# Mutating a helical minibinder against dipicolinate synthase

The target, dipicolinate synthase: MGEKINSHIPNAVPTAEGAIEIAITETPFTIHGSKSLVLGYGKIGKILSKDLYALGAQTYVEARKYADLAMIEGHGYEPLPLDNLKDHIHEFDIIFNTIPSLILDDEILTKVKKDALIIDLASKPGGIDFDAAKAYGLKVIWALSLPGKIAPVSSGAIIKDTIMNIIKELGV

The starting binder, 81 residues long: MTLDELQDEMADTSQRLLEKIKNNDGSSDSLDDIEELYRELKRLVDEFIYYGKEEGVYDEYVVDYYEDILEDAEEILKAAA

Here is the predicted structure of the unmutated complex.
């Protein structure tokens, strides 16, 4: 019945909860009613999407595979194919990235809402062109899983050790 | 090569592979490009797994991401064989 490997240490759960804590702390509005985008539908993306949806967000999930998009839609989330990302990225109040490869490049970042919050949950190199985001005045928080390291955030947004401490305290 | 440099190479190689998958027209040139990038990414991921486990810093989410891409490439290459 149960999955083998790593069923005992679900690092994705504390990571998703930490991401939501950052979103609540760093935005002036509720998760409820927000247009929230999750980039990637892996272990972290699945848990995060479910949590956002349960909080009442308009939950969008980006994926490249048709099978994932079908699953996303089946859960009641709004599927967003990778090819459509550029045309829709301007709609989102909060963007969570779980993809450890560049997905929000210079071009896409020009289309992000000026007051959106971007939270990158992926390991190095992350999924965001952080230099471009800084140049465009976007608020980006890179919540690295690596101990003792928080990457700089553009436009003077505060980079905090808080999520790393929460992850450590929860045993990740 | 450091684990950081290895992750950079995996990210770059996977982006190239995904682009080739997206633009695949079924020609032998297209399939050869996919196979070449598949083999390179597989080598990098195998190395990342090995050193991650040796150094006690294995990152299953990174591995899961790249293995999913490798599986897509495998399906294309097997279907063409």
């Amino acid at each position: 019945m149960g999955e083998k490997i790593n069923s005992h240490i679900p690092n994705a759960v504390p990571t998703a909860e930490g991401a939501i804590e950052i979103a609540i702390t760093e935005t002036p509005f509720t998760i409820h009613g927000s247009k929230s985008l999750v980039l990637g539908y892996g272990k972290i993306g699945k848990i995060l999407s479910k949590d956002l949806y349960a909080l009442g967000a308009q939950t969008y999930v980006e994926a490249r595979k048709y099978a994932d998009l079908a699953m996303i839609e089946g859960h009641g989330y709004e599927p967003l194919p990778l090819d459509n990302l550029k045309d829709h990225i301007h709609e989102f109040d909060i963007i969570f990235n779980t993809i450890p490869s560049l997905i929000l490049d210079d071009e896409i970042l020009t289309k992000v809402k000026k007051d959106a919050l971007i939270i990158d949950l992926a390991s190095k190199p992350g999924g965001i062109d952080f230099d471009a985001a800084k140049a465009y005045g976007l608020k980006v928080i890179w919540a690295l899983s690596l101990p003792g390291k928080i990457a700089p955030v553009s436009s003077g947004a505060i980079i905090k050790d808080t999520i790393m401490n929460i992850i450590k305290e929860l045993g990740v | 090569m450091t684990l950081d440099e290895l992750q950079d190479e995996m990210a770059d190689t996977s982006q190239r592979l995904l682009e080739k998958i997206k633009n695949n027209d079924g020609s032998s040139d297209s399939l050869d490009d996919i196979e070449e990038l598949y083999r390179e990414l597989k080598r990098l991921v195998d190395e990342f797994i090995y050193y991650g486990k040796e150094e006690g810093v294995y990152d299953e989410y990174v591995v899961d991401y790249y293995e999913d891409i490798l599986e897509d490439a495998e399906e294309i290459l097997k279907a063409a064989a």

The site combines basic target residues (K43, R64, K65, K124) with a loop running from I99 to L102 and a patch around N11, A12 and I44. The binder meets it mainly through helices 1 and 3. All structures and binding outcomes described here are computed, not measured. Each mutant is made from the current lead, initially the starting binder, and compared with it.

## A11T/L18E

In binder helix 1, A11 rests against target S101 and P125, and L18 against target R64. The mutant is predicted to bind far worse. E18 forms a salt bridge with R64, but T11 only grazes S101, and binder Q15 loses its hydrogen bond to the target L102 backbone. Branched threonine may be too bulky here, although either mutation could be responsible.

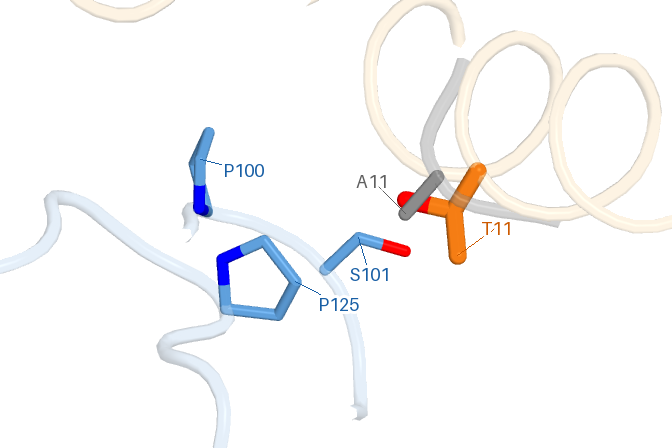
A11T beside target P100, S101 and P125, with the old side chain gray, the new one orange and target residues blue. Throughout, dashed lines are the polar contacts of just the one model drawn; the text counts only contacts that most of the models share.

## E60R/Y65L

In helix 3, binder E60 pairs with target K43, while Y65 lies across target I99, P100 and S101. The predicted loss is large. The binder cannot be placed reliably, so its new contacts are unknown. Arginine plausibly repels K43, and leucine may cover the loop less well than an aromatic ring.

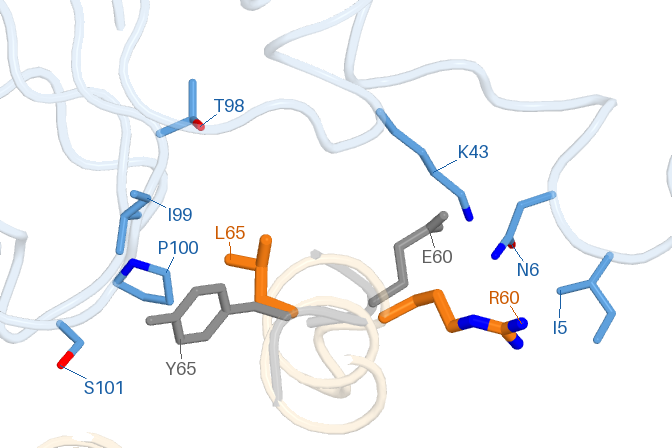
Y65L and E60R overlaid on the earlier pose, near target K43, I99, P100 and S101.

## L70I

Binder L70, in helix 3, has no stable contact with the target. Predicted binding is essentially unchanged, and the mutation is not kept. Isoleucine makes no lasting contact either, consistent with a conservative swap outside the interface.

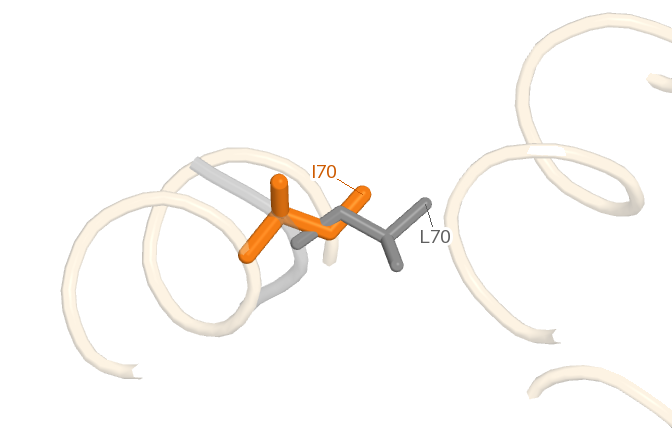
L70I, with no target residue near enough to draw.

## L18Y/Y61F/D64E

Binder L18 touches target R64, and D64 pairs with target K43. Binder Y61 nestles among target N11, A12, K43 and I44, hydrogen bonding to the A12 backbone. This mutant underperforms in silico. F61 keeps the packing without the bond, Y18 additionally reaches target L82, and E64 trades its salt bridge for packing and a backbone bond at K43. Binder Q15 loses both its hydrogen bonds, suggesting that helix 1 sits less well.

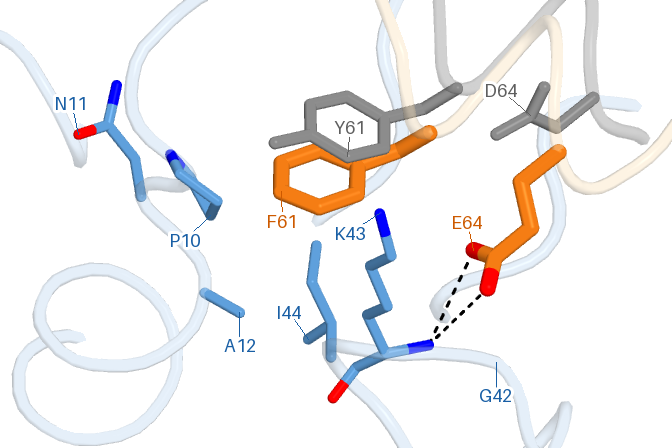
Y61F and D64E among target N11, A12, G42, K43 and I44.

## V57E

V57 lies in a binder loop, without steady target contact. The mutant performs about as well as the current lead, which stays. E57 gains a backbone hydrogen bond to target H8, but this peripheral contact apparently adds little.

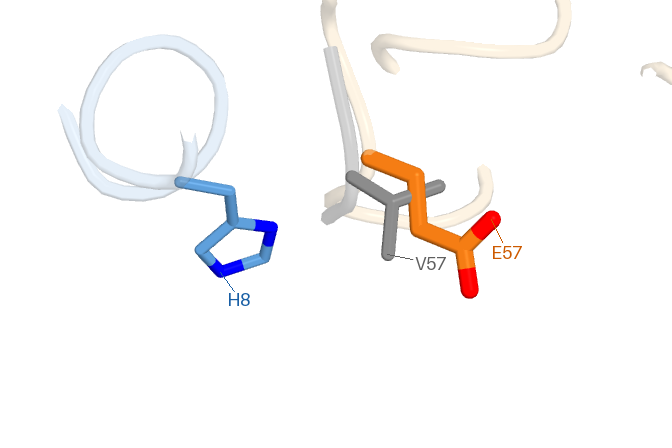
V57E next to target H8.

## K22Q/Y65L

Binder K22, in helix 1, forms a salt bridge with target D83, and Y65 covers target I99 to S101. The pair underperforms severely in silico, and no dependable pose emerges. Both mutants containing Y65L behave this way, which points to the ring, although the loss of K22's charge may contribute.

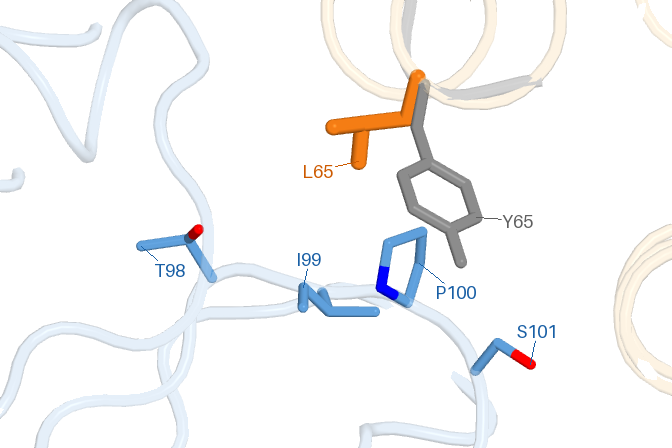
Y65L overlaid on the earlier pose, beside target T98, I99, P100 and S101.

## Q15Y/D68W/I69Q

Binder Q15 hydrogen bonds to target S101 and L102. Binder D68 pairs with target R64 and K65, and I69 brushes R64. Binding is predicted to be much worse, with the placement too uncertain to assign contacts. Large rings in place of two polar side chains probably disrupt hydrogen bonding and charge pairing together.

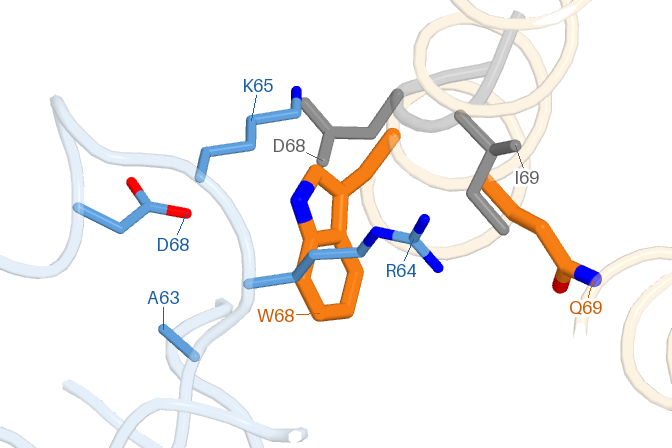
Binder D68W and I69Q near target A63, R64, K65 and D68.

## S14E/Q15V/Y66I

All three binder residues face one target loop: S14 skims S101, Q15 bonds to S101 and L102, and Y66 bonds to the P100 backbone. The result is a predicted loss. E14 gains a hydrogen bond to S101, but the V15 and I66 side chains can form none, and binder A11 no longer packs against S101. One new bond apparently cannot replace those removed.

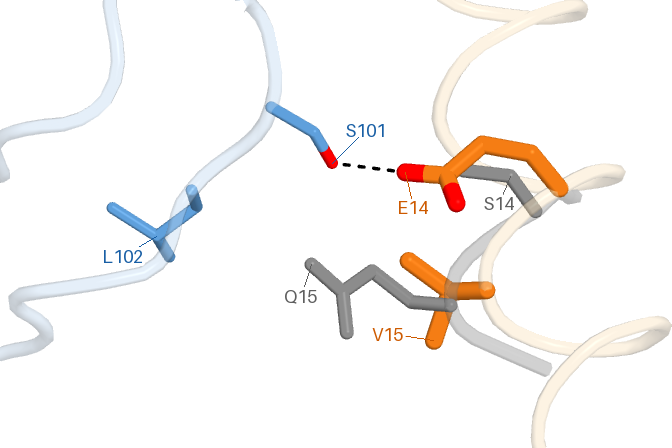
Q15V and S14E beside target S101 and L102.

## Y61V/D68Y

Binder Y61 occupies the patch around target A12, and binder D68 pairs with target R64 and K65. The mutant is predicted to bind worse. The binder shifts, bringing V61 against target I44, T98, L121 and A122, and Y68 against target Y41, G42 and D68. These contacts seem not to repay the lost salt bridges and binder Q15's lost hydrogen bonds.

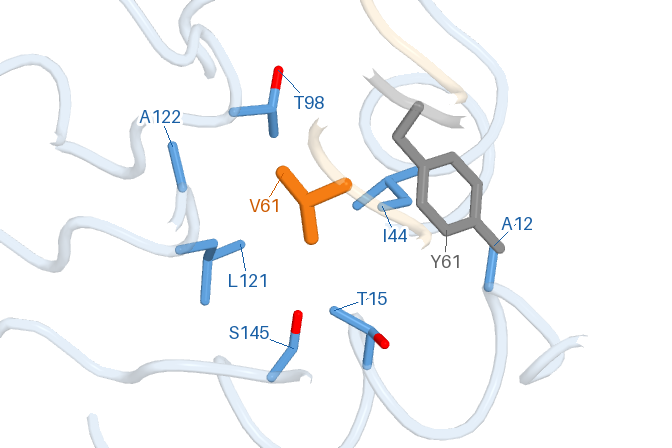
Y61V among target A12, I44, T98, L121 and A122.

## Y61N/D72E

Binder Y61 contacts target N11, A12, K43 and I44, while D72 pairs with target R64 and K65. There is no clear predicted change, and neither mutation is retained. N61 touches only I44, and E72 pairs only with R64. The thinner contacts do not explain this tolerance, but a ring at 61 appears dispensable.

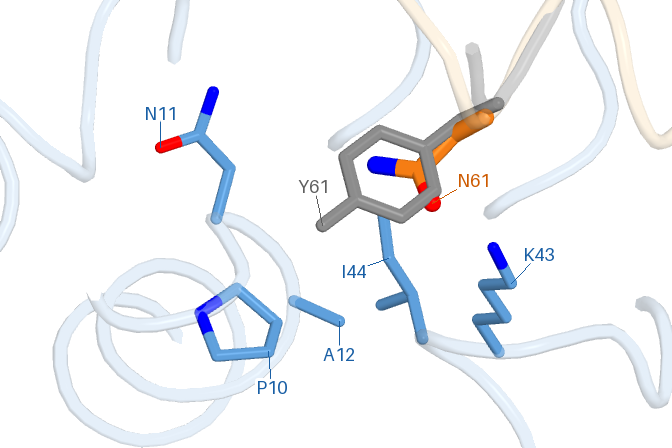
Y61N near target N11, A12, K43 and I44.

## Y66H

Binder Y66, in helix 3, donates a hydrogen bond to the target P100 backbone. The mutant outperforms in silico and becomes the current lead. H66 has no persistent target contact, but binder A11 gains a backbone hydrogen bond to target S101. The smaller, polar ring may let helix 1 settle against the loop. Isoleucine is also smaller, but it is branched and came with mutations in that helix.

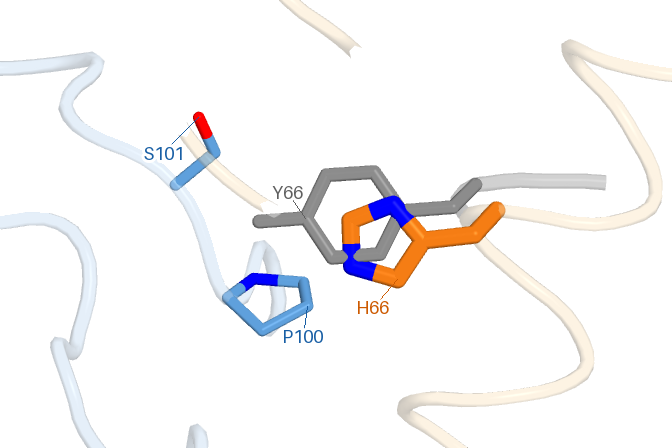
Y66H beside target P100 and S101.

## Q15N/Y61F

Binder Q15 bonds to target S101 and L102, and the Y61 hydroxyl to the target A12 backbone. A predicted gain follows, and both mutations are carried forward. In a shifted pose, the shorter N15 preserves both bonds, while F61 gives up its bond and extends its packing to target P10. Y61F earlier accompanied a loss in which Q15's bonds broke, so its value may depend on its partners.

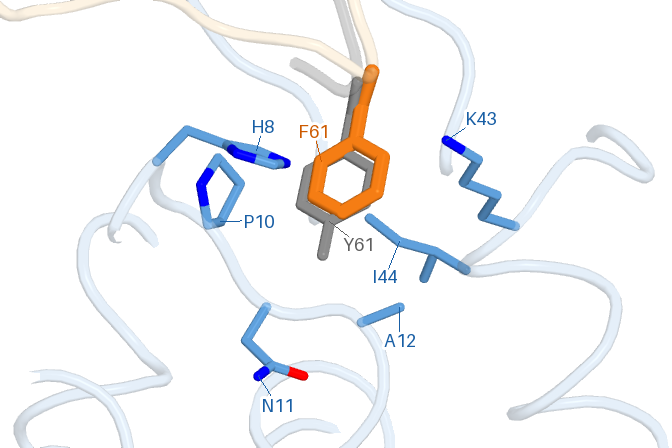
Y61F among target P10, N11, A12, K43 and I44.

## D8S/E47M/V62A

Binder D8 lightly touches target P125, V62 rests on target P100, and E47, in helix 2, has no steady contact. This mutant is predicted to bind better and becomes the current lead. S8 and A62 keep their predecessors' contacts, and M47 gains none, while binder N15 and Y65 lose their bond and packing, respectively, with target S101. Smaller side chains may fit better beside the prolines, but the contacts do not account for the gain.

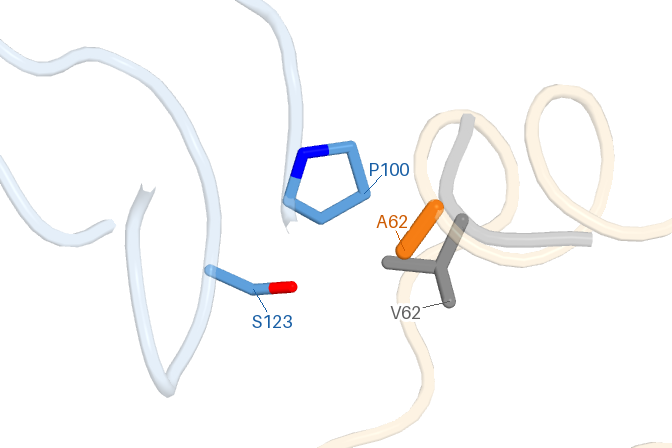
V62A near target P100 and S123.

## F48Y/I69V

Binder F48, in helix 2, makes no regular target contact, and I69 just reaches target R64. Predicted binding holds level, so the current lead stands. Y48 and V69 behave like the residues they replace, as might be expected of mild changes outside the core interface.

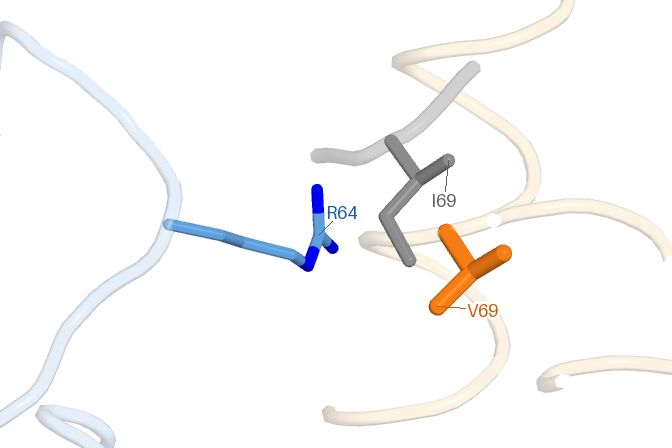
I69V beside target R64.

## L18H/D68E

Binder L18 leans on target R64, and binder D68 forms salt bridges with R64 and K65. A large predicted loss results. H18 still packs against R64, but E68 loses both bridges. Charge alone seems insufficient: glutamate's extra methylene may misplace the carboxylate, though histidine could also contribute.

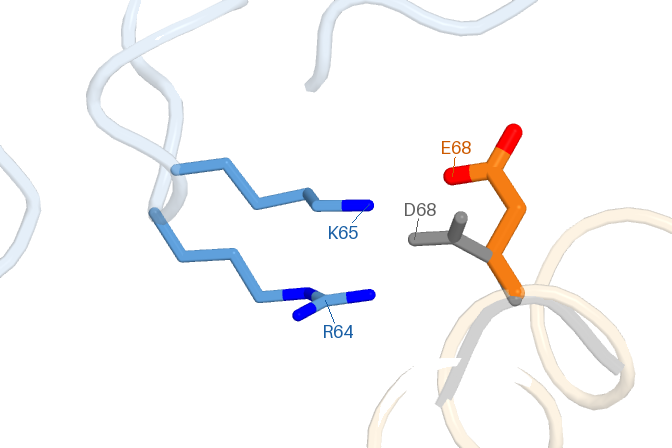
Binder D68E with target R64 and K65.

## D4W/Q7M/L18I

Along binder helix 1, D4 pairs with target K124, Q7 lies against that lysine, and L18 contacts target R64. The mutant underperforms by a wide margin in silico. The pose moves: W4 packs against K124 without a salt bridge, M7 makes only glancing contacts, and I18 stays on R64. Binder A11 also loses its backbone bond to target S101, suggesting a poorly anchored helix.

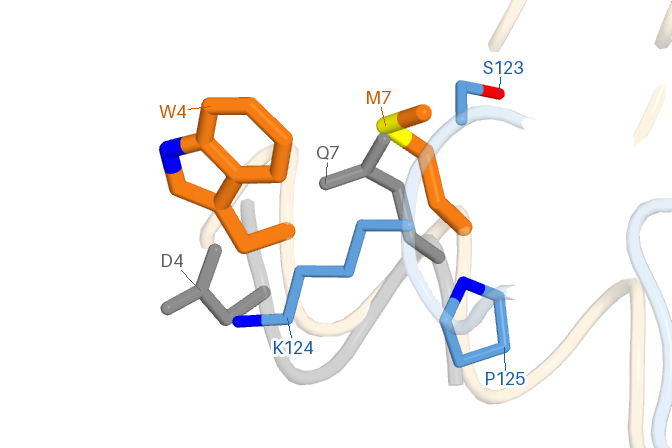
Q7M and D4W near target S123, K124 and P125.

## S8M/D29A/E36S

Binder S8 grazes target P125, while D29 and E36, in helix 2, lack stable target contacts. The predicted effect is neutral, and the mutations are not adopted. M8 now packs against P125, while A29 and S36 remain uninvolved. Extra nonpolar contact at this edge seems to bring little.

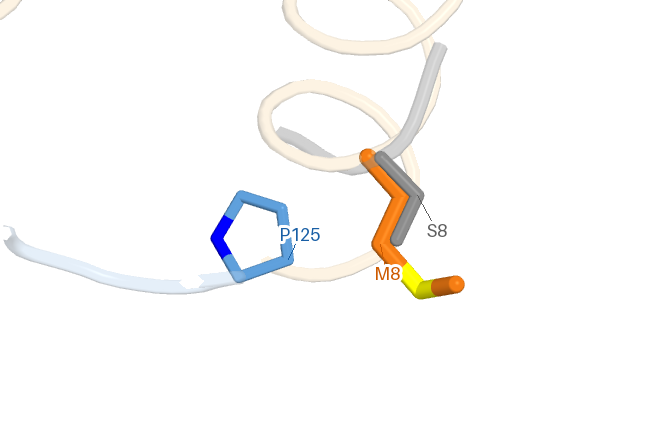
S8M next to target P125.

## The final design

The best design carries D8S/Q15N/E47M/Y61F/V62A/Y66H. It is predicted to bind far better than the starting binder, with a confidently modelled interface.

Its sequence: MTLDELQSEMADTSNRLLEKIKNNDGSSDSLDDIEELYRELKRLVDMFIYYGKEEGVYDEFAVDYHEDILEDAEEILKAAA

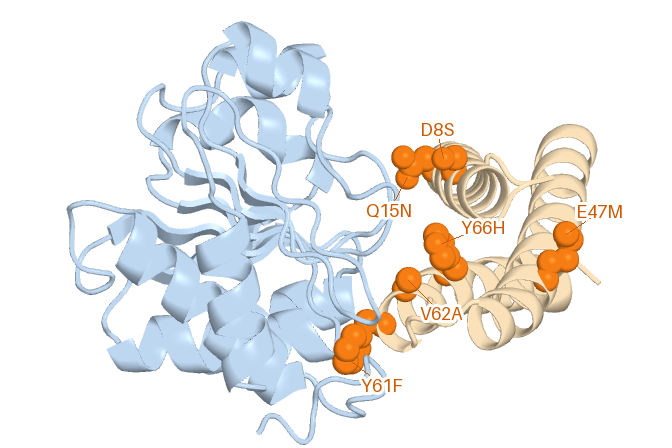
The final complex, with the target pale blue, the binder pale orange and side chains that differ from the start as orange spheres.

## What the predictions favor

The predictions favor acidic binder residues opposite the target's basic ones: D4 facing K124, E60 and D64 facing K43, and D68 and D72 facing R64 and K65. Binder K22 supplies the reverse pairing with target D83, and D59 hydrogen bonds to target S123. Glutamate appears tolerable at binder position 72, whereas every mutant replacing aspartate at 68 underperforms.

Along the target's I99 to L102 loop, the favored binder has small residues at 11 and 62, an amide at 15 and tyrosine at 65. Histidine at 66 provides the only predicted gain traced to a single mutation. Elsewhere, leucine at 18 suits target R64, and phenylalanine at 61 suits the patch around target A12, though that position seems more permissive.

The predictions argue against replacing binder L18 or Y65, removing hydrogen bonding at 15, or exchanging salt bridges for bulky rings, although each was tested only alongside other mutations. Added contacts at the rim make little predicted difference.